Target, a DUF4198 domain-containing protein from Prosthecobacter: MSAPVQLYPHKSGDLWAGLSSVAIRVDGVPLDLTGAVVQMQFKRFPTDAVAALPLTSAGETPGILIAEDATEGTFSVTPRVVGLLPGRYFWDIQVTREGQPVTYAAGTWQITLDVTK
Binder at the start, a 66-residue minibinder: DLAASYNLVLERVRAELDPDTGLITLTAFYYRRADDGDDDRPRRRIEVEFTSPMSADQIAQFLAAQ

Here is the predicted structure of the unmutated complex.
């Protein structure tokens, strides 16, 4: 088993610049996100019912923005202050098209304690 | 990671820094069994590229940790 995908560690309470681009390809072809809902959830324990940081492309103020040309398979995660308690979090990316959810990526994210400034 | 799909197997991860822009691109390469459930079919290859900006301090830490 390979090491998990780890997003770069982030200090608790700092502004997180988000992800300026996330691009998904299947067999070299961009995943068509037309009409899709993209969700990225961060959980302290994978079995948690409630994500510590839920991100979605749905709703009025979405934290995930699908690219203007949805056929490019690309979305972004908007910046936010991330106040998660220090520790290791598990995340996945799920794309739902026509009511069919599919997970395309998963990994971890280390949130660190800011002990000096 | 229990949140990872049983159908989703990580092959490798690649990280690249663009020193002109300060952007880090992290590319995950997975393979996945065909969505129609046939295990003997060719594997679906999934690439996911994550691009994020980094501060000067984060860039220095990244370079030191390689």
């Amino acid at each position: 088993m390979s090491a998990p995908v780890q997003l770069y560690p982030h200090k608790s309470g700092d502004l997180w610049a988000g992800l300026s681009s996330v691009a998904i390809r299947v067999d070299g072809v961009p995943l068509d996100l037309t009409g899709a809902v993209v969700q990225m959830q961060f959980k302290r324990f994978p079995t948690d019912a409630v994500a510590a940081l839920p991100l979605t492309s749905a709703g009025e103020t979405p934290g995930i923005l699908i690219a203007e040309d949805a056929t490019e398979g690309t979305f972004s995660v908007t910046p936010r202050v991330v106040g998660l308690l220090p520790g290791r979090y598990f995340w996945d990316i799920q794309v739902t098209r026509e009511g069919q959810p599919v997970t395309y990526a998963a990994g971890t994210w280390q949130i660190t304690l800011d002990v000096t400034k | 990671d229990l949140a990872a799909s049983y159908n989703l197997v990580l092959e490798r991860v690649r990280a690249e820094l663009d020193p002109d822009t300060g952007l880090i691109t992290l590319t995950a390469f997975y393979y996945r069994r065909a969505d129609d459930g046939d295990d003997d079919r060719p594997r679906r290859r999934i690439e996911v590229e994550f691009t994020s900006p980094m501060s000067a301090d984060q860039i220095a830490q990244f370079l030191a940790a390689q």

The site on the target is made of strands and the loops beside them. The strand residues are L19 to V26, F90 to D92 and V102 to A106. The loop residues are S2 to P9, A17, G18, D27 and P46. Most of these are hydrophobic or small, with R25, D27 and D92 supplying charge.

The starting binder lays its own strands along this surface. Its L8 rests against the target's Y104 and A105, L10 against S2, P4 and V5, V48 against I24 and A105, and F50 against V22, W91 and I93. Strand 3 of the binder also pairs with the target, backbone to backbone, at D27, R25, A23, S20 and S21.

All structures and binding outcomes below come from computation; nobody has measured them. Each trial mutates the incumbent, the best design so far, and mutations are kept only if the result is predicted to be better.

Trial 1 is L2K with E47S. It would seem that this pair leaves predicted affinity for the target lower, so the incumbent stays. L2, on helix 1, only grazes the target's P46, and K2 finds no lasting partner. E47, on strand 3, pairs with the target's R25 through its backbone, and S47 keeps that pairing. Further off, the binder's Q58 and Q61 lose their contacts with the target's Y8. The loss at Y8 may matter, but the two mutations can't be separated.

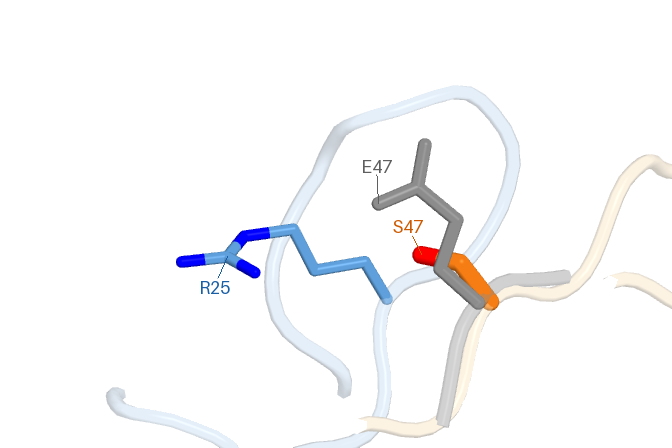
Close-up of E47S beside the target's R25, with the old side chain in gray, the new one in orange and target residues in blue. These views use one predicted model apiece and draw its polar contacts as dashes; only those that persist from model to model count as bonds in the text.

Trial 2 is L8H with R32D. Computationally, the binder carrying both is predicted to bind unfavorably compared with the incumbent, which is retained. L8, on strand 1, sits against Y104 and A105; H8 has only slight contact with V102 and T103. R32, on strand 2, uses its side chain to hydrogen-bond the backbone of T103, and D32 reaches nothing. The salt bridge from the binder's R44 to the target's D27 also goes. A likely reason is that polar H8 replaces a greasy contact poorly, though R32D could share the blame.

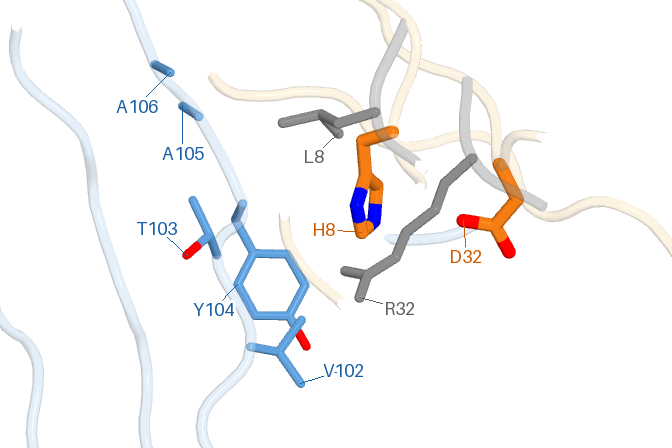
Close-up of L8H and R32D near the target's V102, T103, Y104, A105 and A106.

Trial 3 is A3S with L8E. Following these mutations, binding to the target is predicted to be greatly reduced, and the incumbent stands. A3, on helix 1, has no lasting target contact before or after. At position 8, leucine's packing against Y104 and A105 shrinks to a faint touch on Y104. New contacts appear elsewhere, including the binder's R44 with D27 and F50 with L19, yet they don't rescue the prediction. The probable cause is a charged side chain placed where a hydrophobic one had been.

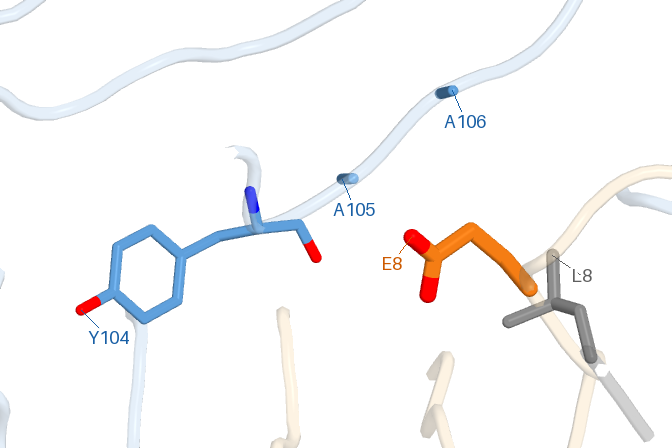
Close-up of L8E, with the old binder laid onto the new pose, near the target's Y104, A105 and A106.

Trial 4 is L8K with E49I. With them, the predicted association of this binder with the target seems to deteriorate, so neither is carried forward. K8 gives up the contact with Y104 and A105 and instead hydrogen-bonds the backbone of T103 through its side chain. R32 loses its own bond to that same backbone, and Q61 loses one to Y8. I49, on strand 3, keeps the backbone pairing with A23. Perhaps the new polar bond doesn't repay the lost hydrophobic packing; E49I may contribute too.

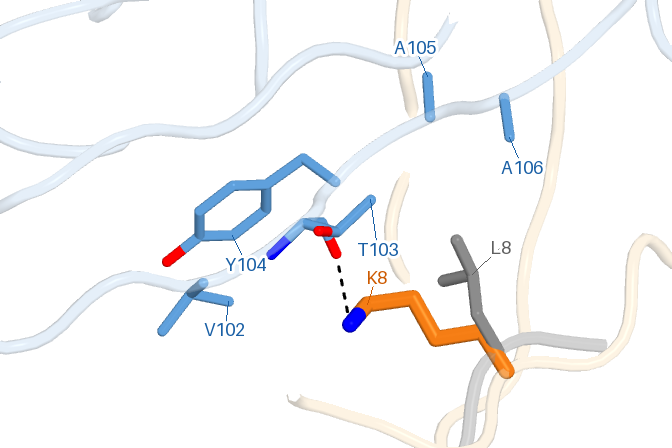
Close-up of L8K near the target's V102, T103, Y104, A105 and A106.

Trial 5 is R32M with F50M. Predicted standing of this substitution set against the incumbent: it outperforms it, and the design becomes the new incumbent. R32's side-chain bond to the T103 backbone disappears, and M32 packs against V102 instead. M50, on strand 3, still covers V22 and W91 but no longer meets I93. Elsewhere, the binder's L26 now packs against the target's L7, and its I46 against V26. Uncharged methionine plausibly suits this hydrophobic surface, but the gain belongs to the pair, not to either mutation alone.

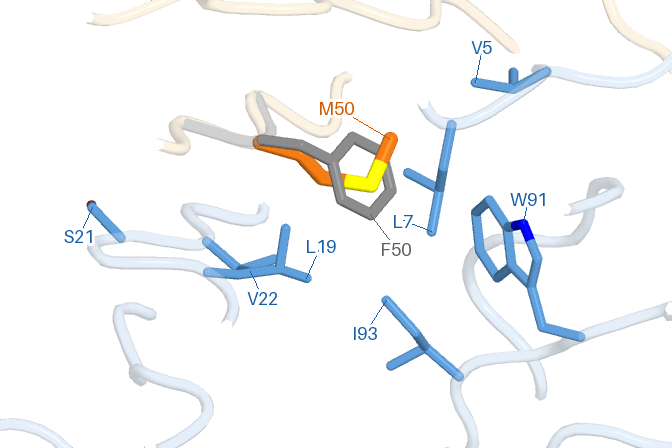
Close-up of F50M near the target's V5, L7, L19, S21, V22, W91 and I93.

Trial 6 is Y30F with Q61E. It would seem that the pair leaves predicted affinity where it was, and the incumbent is unchanged. Y30, on strand 2, packs against A105 and hydrogen-bonds the backbone of A106 with its side chain. F30 has no hydroxyl, so that bond is gone, but it keeps A105 and adds V5. Position 61, on helix 2, has no lasting contact either way. The lost bond may simply be worth little here.

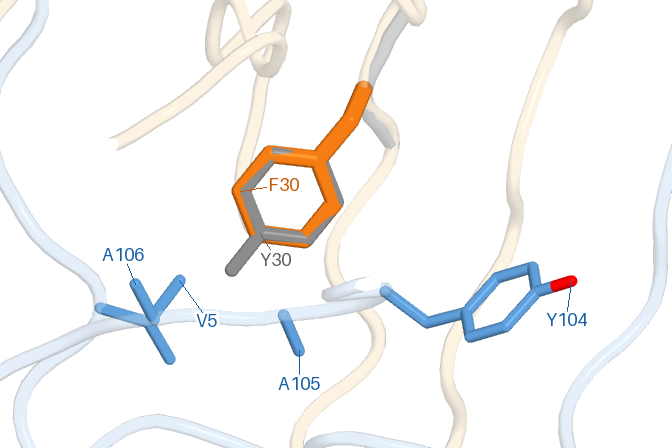
Close-up of Y30F near the target's V5, Y104, A105 and A106.

Trial 7 is Y30F again, now with E49K. Computationally, this binder is predicted to bind comparably to the incumbent, which stays. F30 again holds A105 without the bond to A106, this time without reaching V5. K49 keeps the backbone pairing with A23, as a bond between backbones can when the side chain changes. The binder's E47 loses its salt bridge with R25, and I46 its contact with V26. The contacts alone don't explain why these losses cost so little.

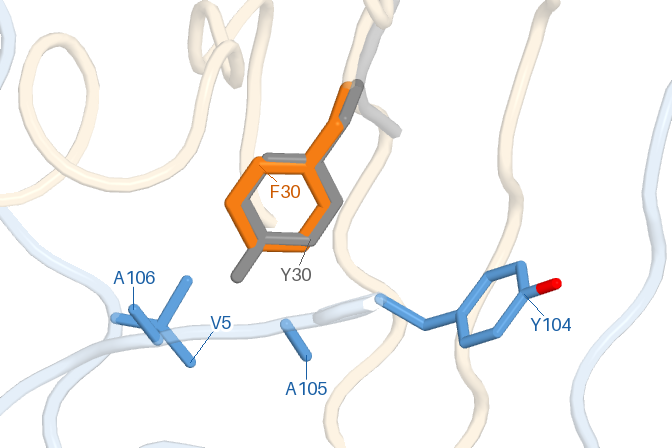
Close-up of Y30F near the target's V5, Y104, A105 and A106.

Trial 8 is E49K with Q61E. Following the two, predicted binding to the target is unaltered, and the incumbent is kept. K49 retains its backbone pairing with A23, while E61 makes a slight contact with Y8. E47's salt bridge with R25 is lost here as well. The simplest inference is that the swap to lysine at 49 matters little so long as the strand pairing survives.

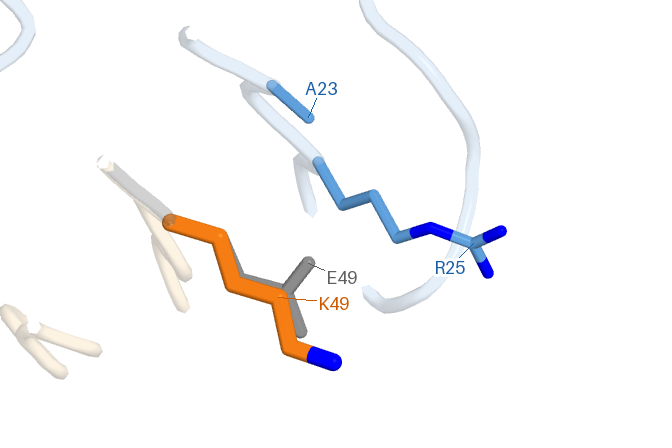
Close-up of E49K near the target's A23 and R25.

Trial 9 is L26Q with I46V. With these mutations, the association is predicted to hold, so the incumbent remains. L26, on strand 2, rests against the target's L7; Q26 turns to Y8 and hydrogen-bonds the backbone of Q6 through its side chain. V46, on strand 3, keeps Y104 but loses the target's V26, as might be expected of a shorter side chain. New contacts at 26 may balance what is lost there and at 46.

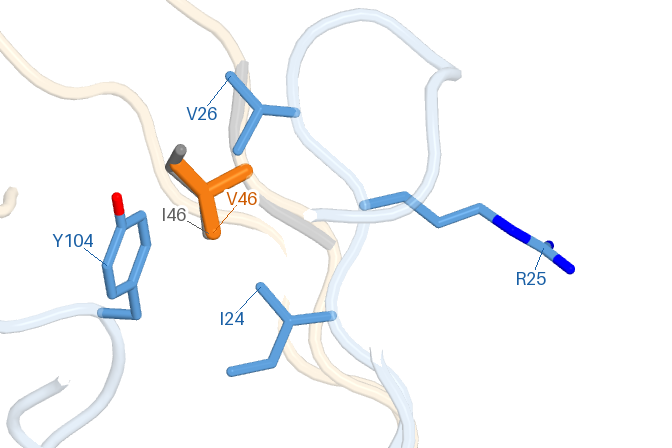
Close-up of I46V near the target's I24, R25, V26 and Y104.

Trial 10 is M50G with F62I. Predicted standing against the incumbent: this set falls far below it, and is dropped. M50 covers V22 and W91, whereas G50 only brushes S21 and V22. F62, on helix 2, has a slight contact with Y8 that I62 loses. The binder's L26 also lets go of the target's L7. Glycine has no side chain with which to cover W91, which probably accounts for much of the drop, though F62I can't be cleared.

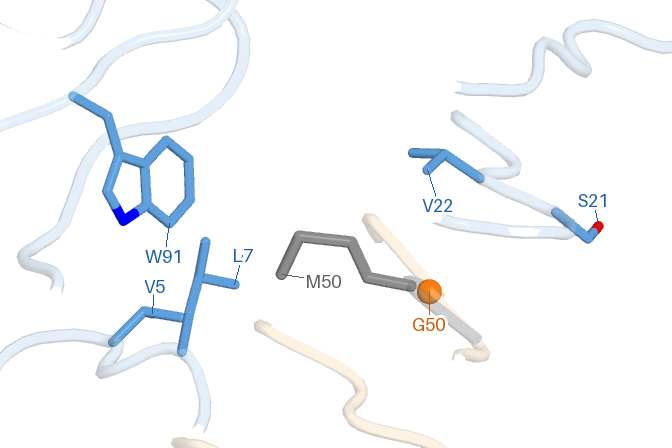
Close-up of M50G near the target's V5, L7, S21, V22 and W91.

Trial 11 is Y30L with R45K. It would seem that predicted affinity is left where it was, and the incumbent stays. L30 loses the bond to A106 and touches Y104 and A105 only lightly. K45, on strand 3, keeps both of R45's backbone links to D27, which fits a contact that doesn't depend on the side chain. Why the weaker contact at 30 shows no cost is not clear from the contacts.

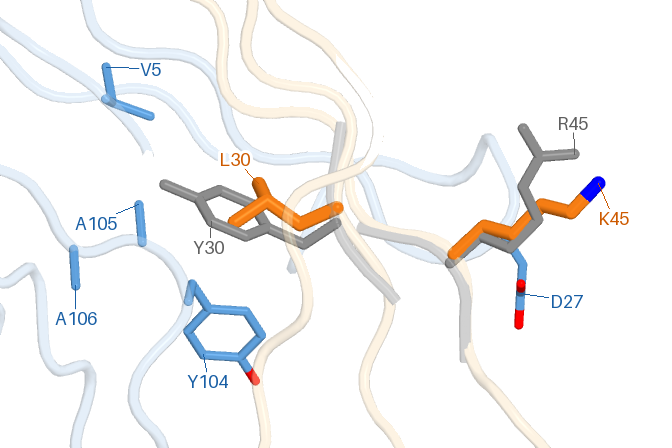
Close-up of R45K and Y30L near the target's V5, D27, Y104, A105 and A106.

Trial 12 is T51I with M54L. Computationally, the binder carrying both is predicted to bind favorably compared with the incumbent, and it takes over that role. I51, on strand 3, preserves the backbone bonds to S20 and S21 and adds side-chain packing against S21. L54, in the loop before helix 2, still rests on Y8, as M54 did, and F62 gains a backbone bond to Y8. E47's salt bridge with R25 is lost. Extra hydrophobic contact is a reasonable explanation, but the pair can't be divided.

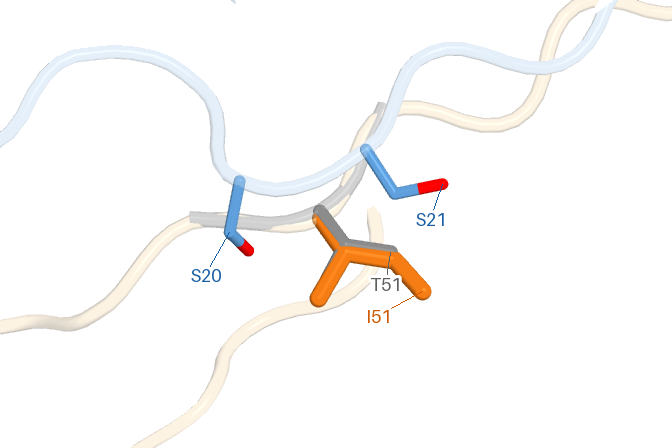
Close-up of T51I near the target's S20 and S21.

Trial 13 is I24L with L26I. Following this exchange on strand 2, binding to the target is predicted to be enhanced, and the design becomes the incumbent. The binder's I24 merely grazes Y8, while L24 packs against it properly. I26 keeps L26's contact with the target's L7. M50 now reaches L7 too, and P53 reaches S20, though S52 loses L19. Fuller hydrophobic cover of the loop around L7 and Y8 may be the reason; again, the credit is shared.

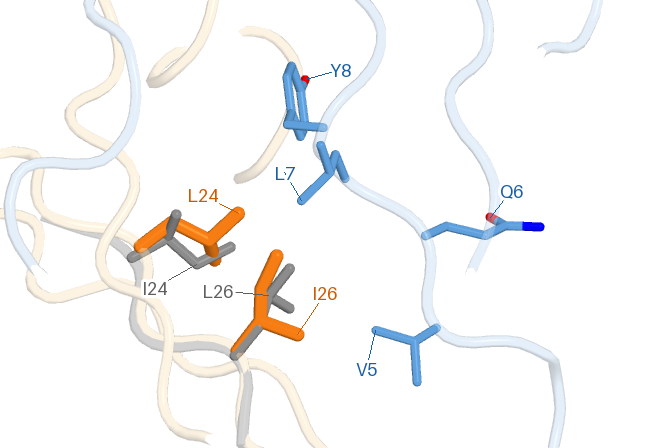
Close-up of L26I and I24L near the target's V5, Q6, L7 and Y8.

Trial 14 is S52Q with Q61E. With them, the association is predicted to hold, and the incumbent is unchanged. S52, on strand 3, lightly touches G18 and L19. Q52 is longer, packs against Y8 and L19, and hydrogen-bonds the backbone of Y8 with its side chain. E61 also makes a hydrogen bond to Y8, where Q61 had only a slight touch. More contacts, then, bring no predicted gain; perhaps the cost of burying polar groups cancels them.

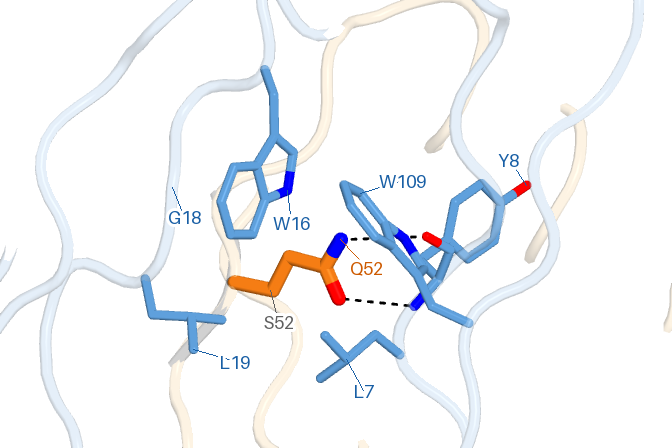
Close-up of S52Q near the target's L7, Y8, W16, G18, L19 and W109.

Trial 15 is Y30F with S52Q. Predicted standing against the incumbent: the set matches it, so nothing is carried forward. F30 loses the bond to A106 but touches V5 as well as A105. Q52 again bonds to the backbone of Y8 and now packs against L7, Y8 and L19. As before, the richer contacts at 52 come with no predicted advantage.

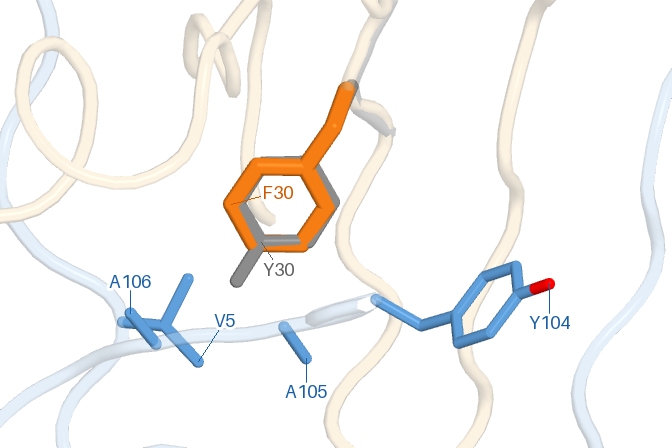
Close-up of Y30F near the target's V5, Y104, A105 and A106.

Trial 16 is L10Y with P53L. It would seem that the pair leaves predicted affinity where it was, and the incumbent stays. Y10, on strand 1, keeps P4 and V5 but gives up S2. L53, on strand 3, has only a light touch on A17, where P53 met A17 and S20. The binder's Y30 gains V5 while its I26 loses L7. An aromatic ring can apparently stand in for leucine against P4 and V5.

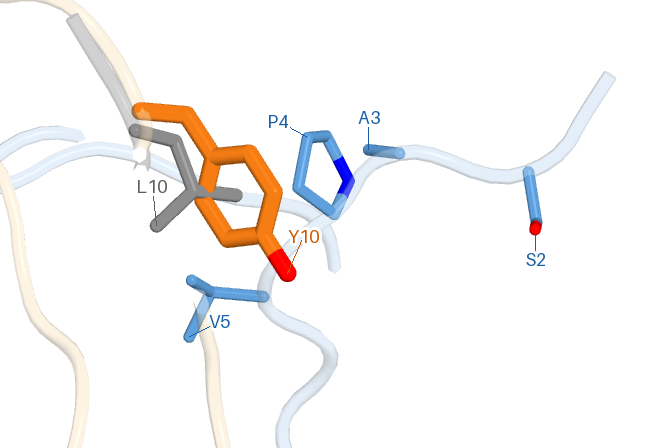
Close-up of L10Y near the target's S2, A3, P4 and V5.

Trial 17 is I26M with F62Y. Computationally, this binder is predicted to bind comparably to the incumbent, which is kept. M26 shifts its contact from L7 to Q6. Y62 still packs against Y8, as one aromatic replacing another might, but its backbone bond to Y8 is gone. The binder's A28 loses V5 and its M50 loses L7. The contacts look slightly poorer without a matching predicted penalty.

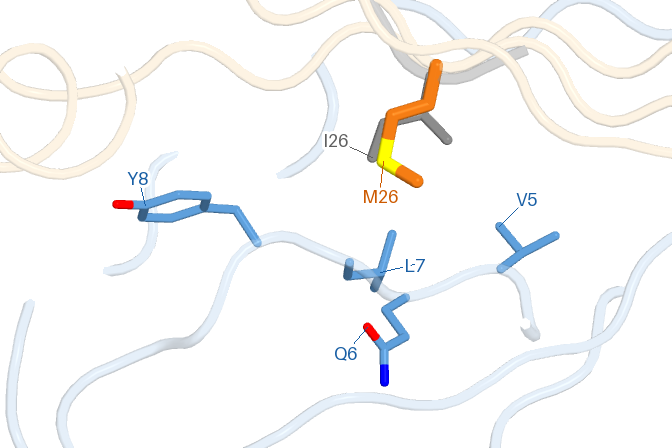
Close-up of I26M near the target's V5, Q6, L7 and Y8.

Trial 18 is R44H with E49K. Following these, predicted binding is unaltered, and the incumbent remains. R44, on strand 3, packs against the target's V26; H44 does the same and adds packing and a hydrogen bond to D27. K49 once more keeps the backbone pairing with A23. The new polar contact with D27 may simply be too small a gain to show.

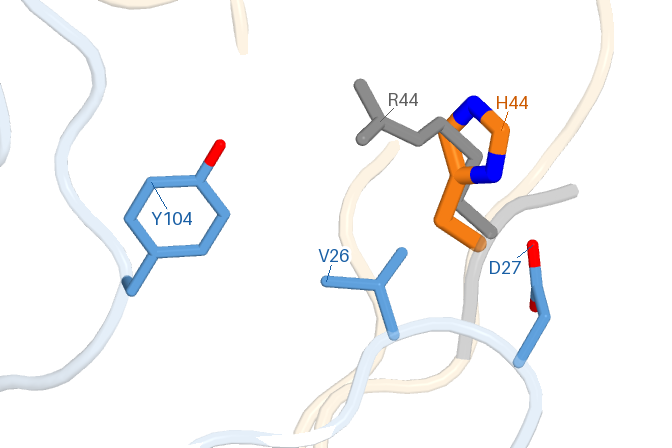
Close-up of R44H near the target's V26, D27 and Y104.

Trial 19 is Y30F with E49K, the pair from trial 7 placed on the newer incumbent. With them, the association is again predicted to hold, and the incumbent stays. F30 meets V5 and A105 without the bond to A106, and K49 keeps its pairing with A23. The likely reading is the same: the hydroxyl at 30 contributes little.

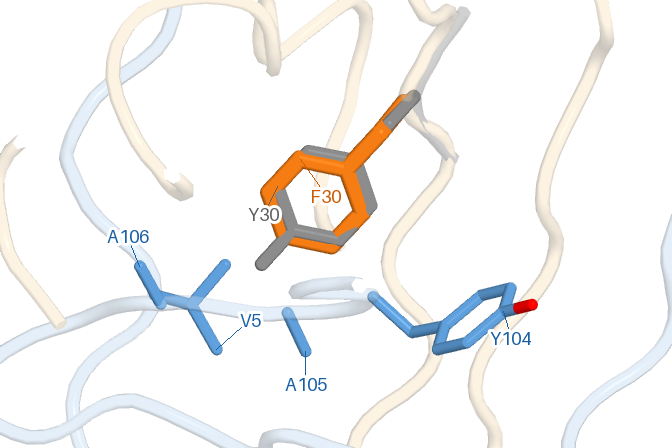
Close-up of Y30F near the target's V5, Y104, A105 and A106.

The best design overall is therefore the one from trial 13, carrying I24L, L26I, R32M, F50M, T51I and M54L. It is predicted to bind far better than the starting binder, and its modelled interface is a confident one.
Final binder: DLAASYNLVLERVRAELDPDTGLLTITAFYYMRADDGDDDRPRRRIEVEMISPLSADQIAQFLAAQ

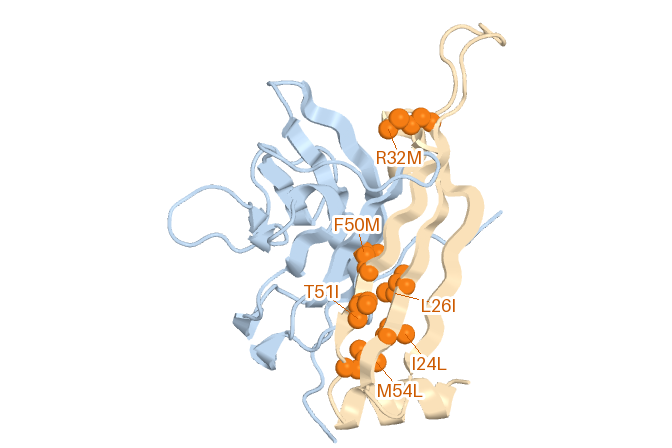
The whole final complex, with the target in pale blue, the binder in pale orange and the side chains that differ from the start as orange spheres.

What does this target want from a binder? The predictions favor a hydrophobic face. Position 8 should stay leucine against Y104 and A105: histidine, glutamate and lysine all came out worse, though each had a companion mutation. Position 50 needs a side chain with reach over V22 and W91; methionine serves, and glycine is best avoided. Methionine at 32, isoleucine at 51, and leucine at 24 and 54 all belong to improved designs, but each arrived in a pair, so their separate worth remains open.

Other positions look tolerant. Position 30 accepts tyrosine, phenylalanine or leucine, and position 26 accepts several side chains that touch the S2 to P9 loop. Position 49 takes lysine without predicted loss, with the strand pairing to A23 kept. Extra polar contacts to Y8 from 52 and 61 add nothing visible. The advice, then, is to protect the strand pairing, fill the hydrophobic surface, keep charge away from Y104 and A105, and not to count contacts as if each were worth the same.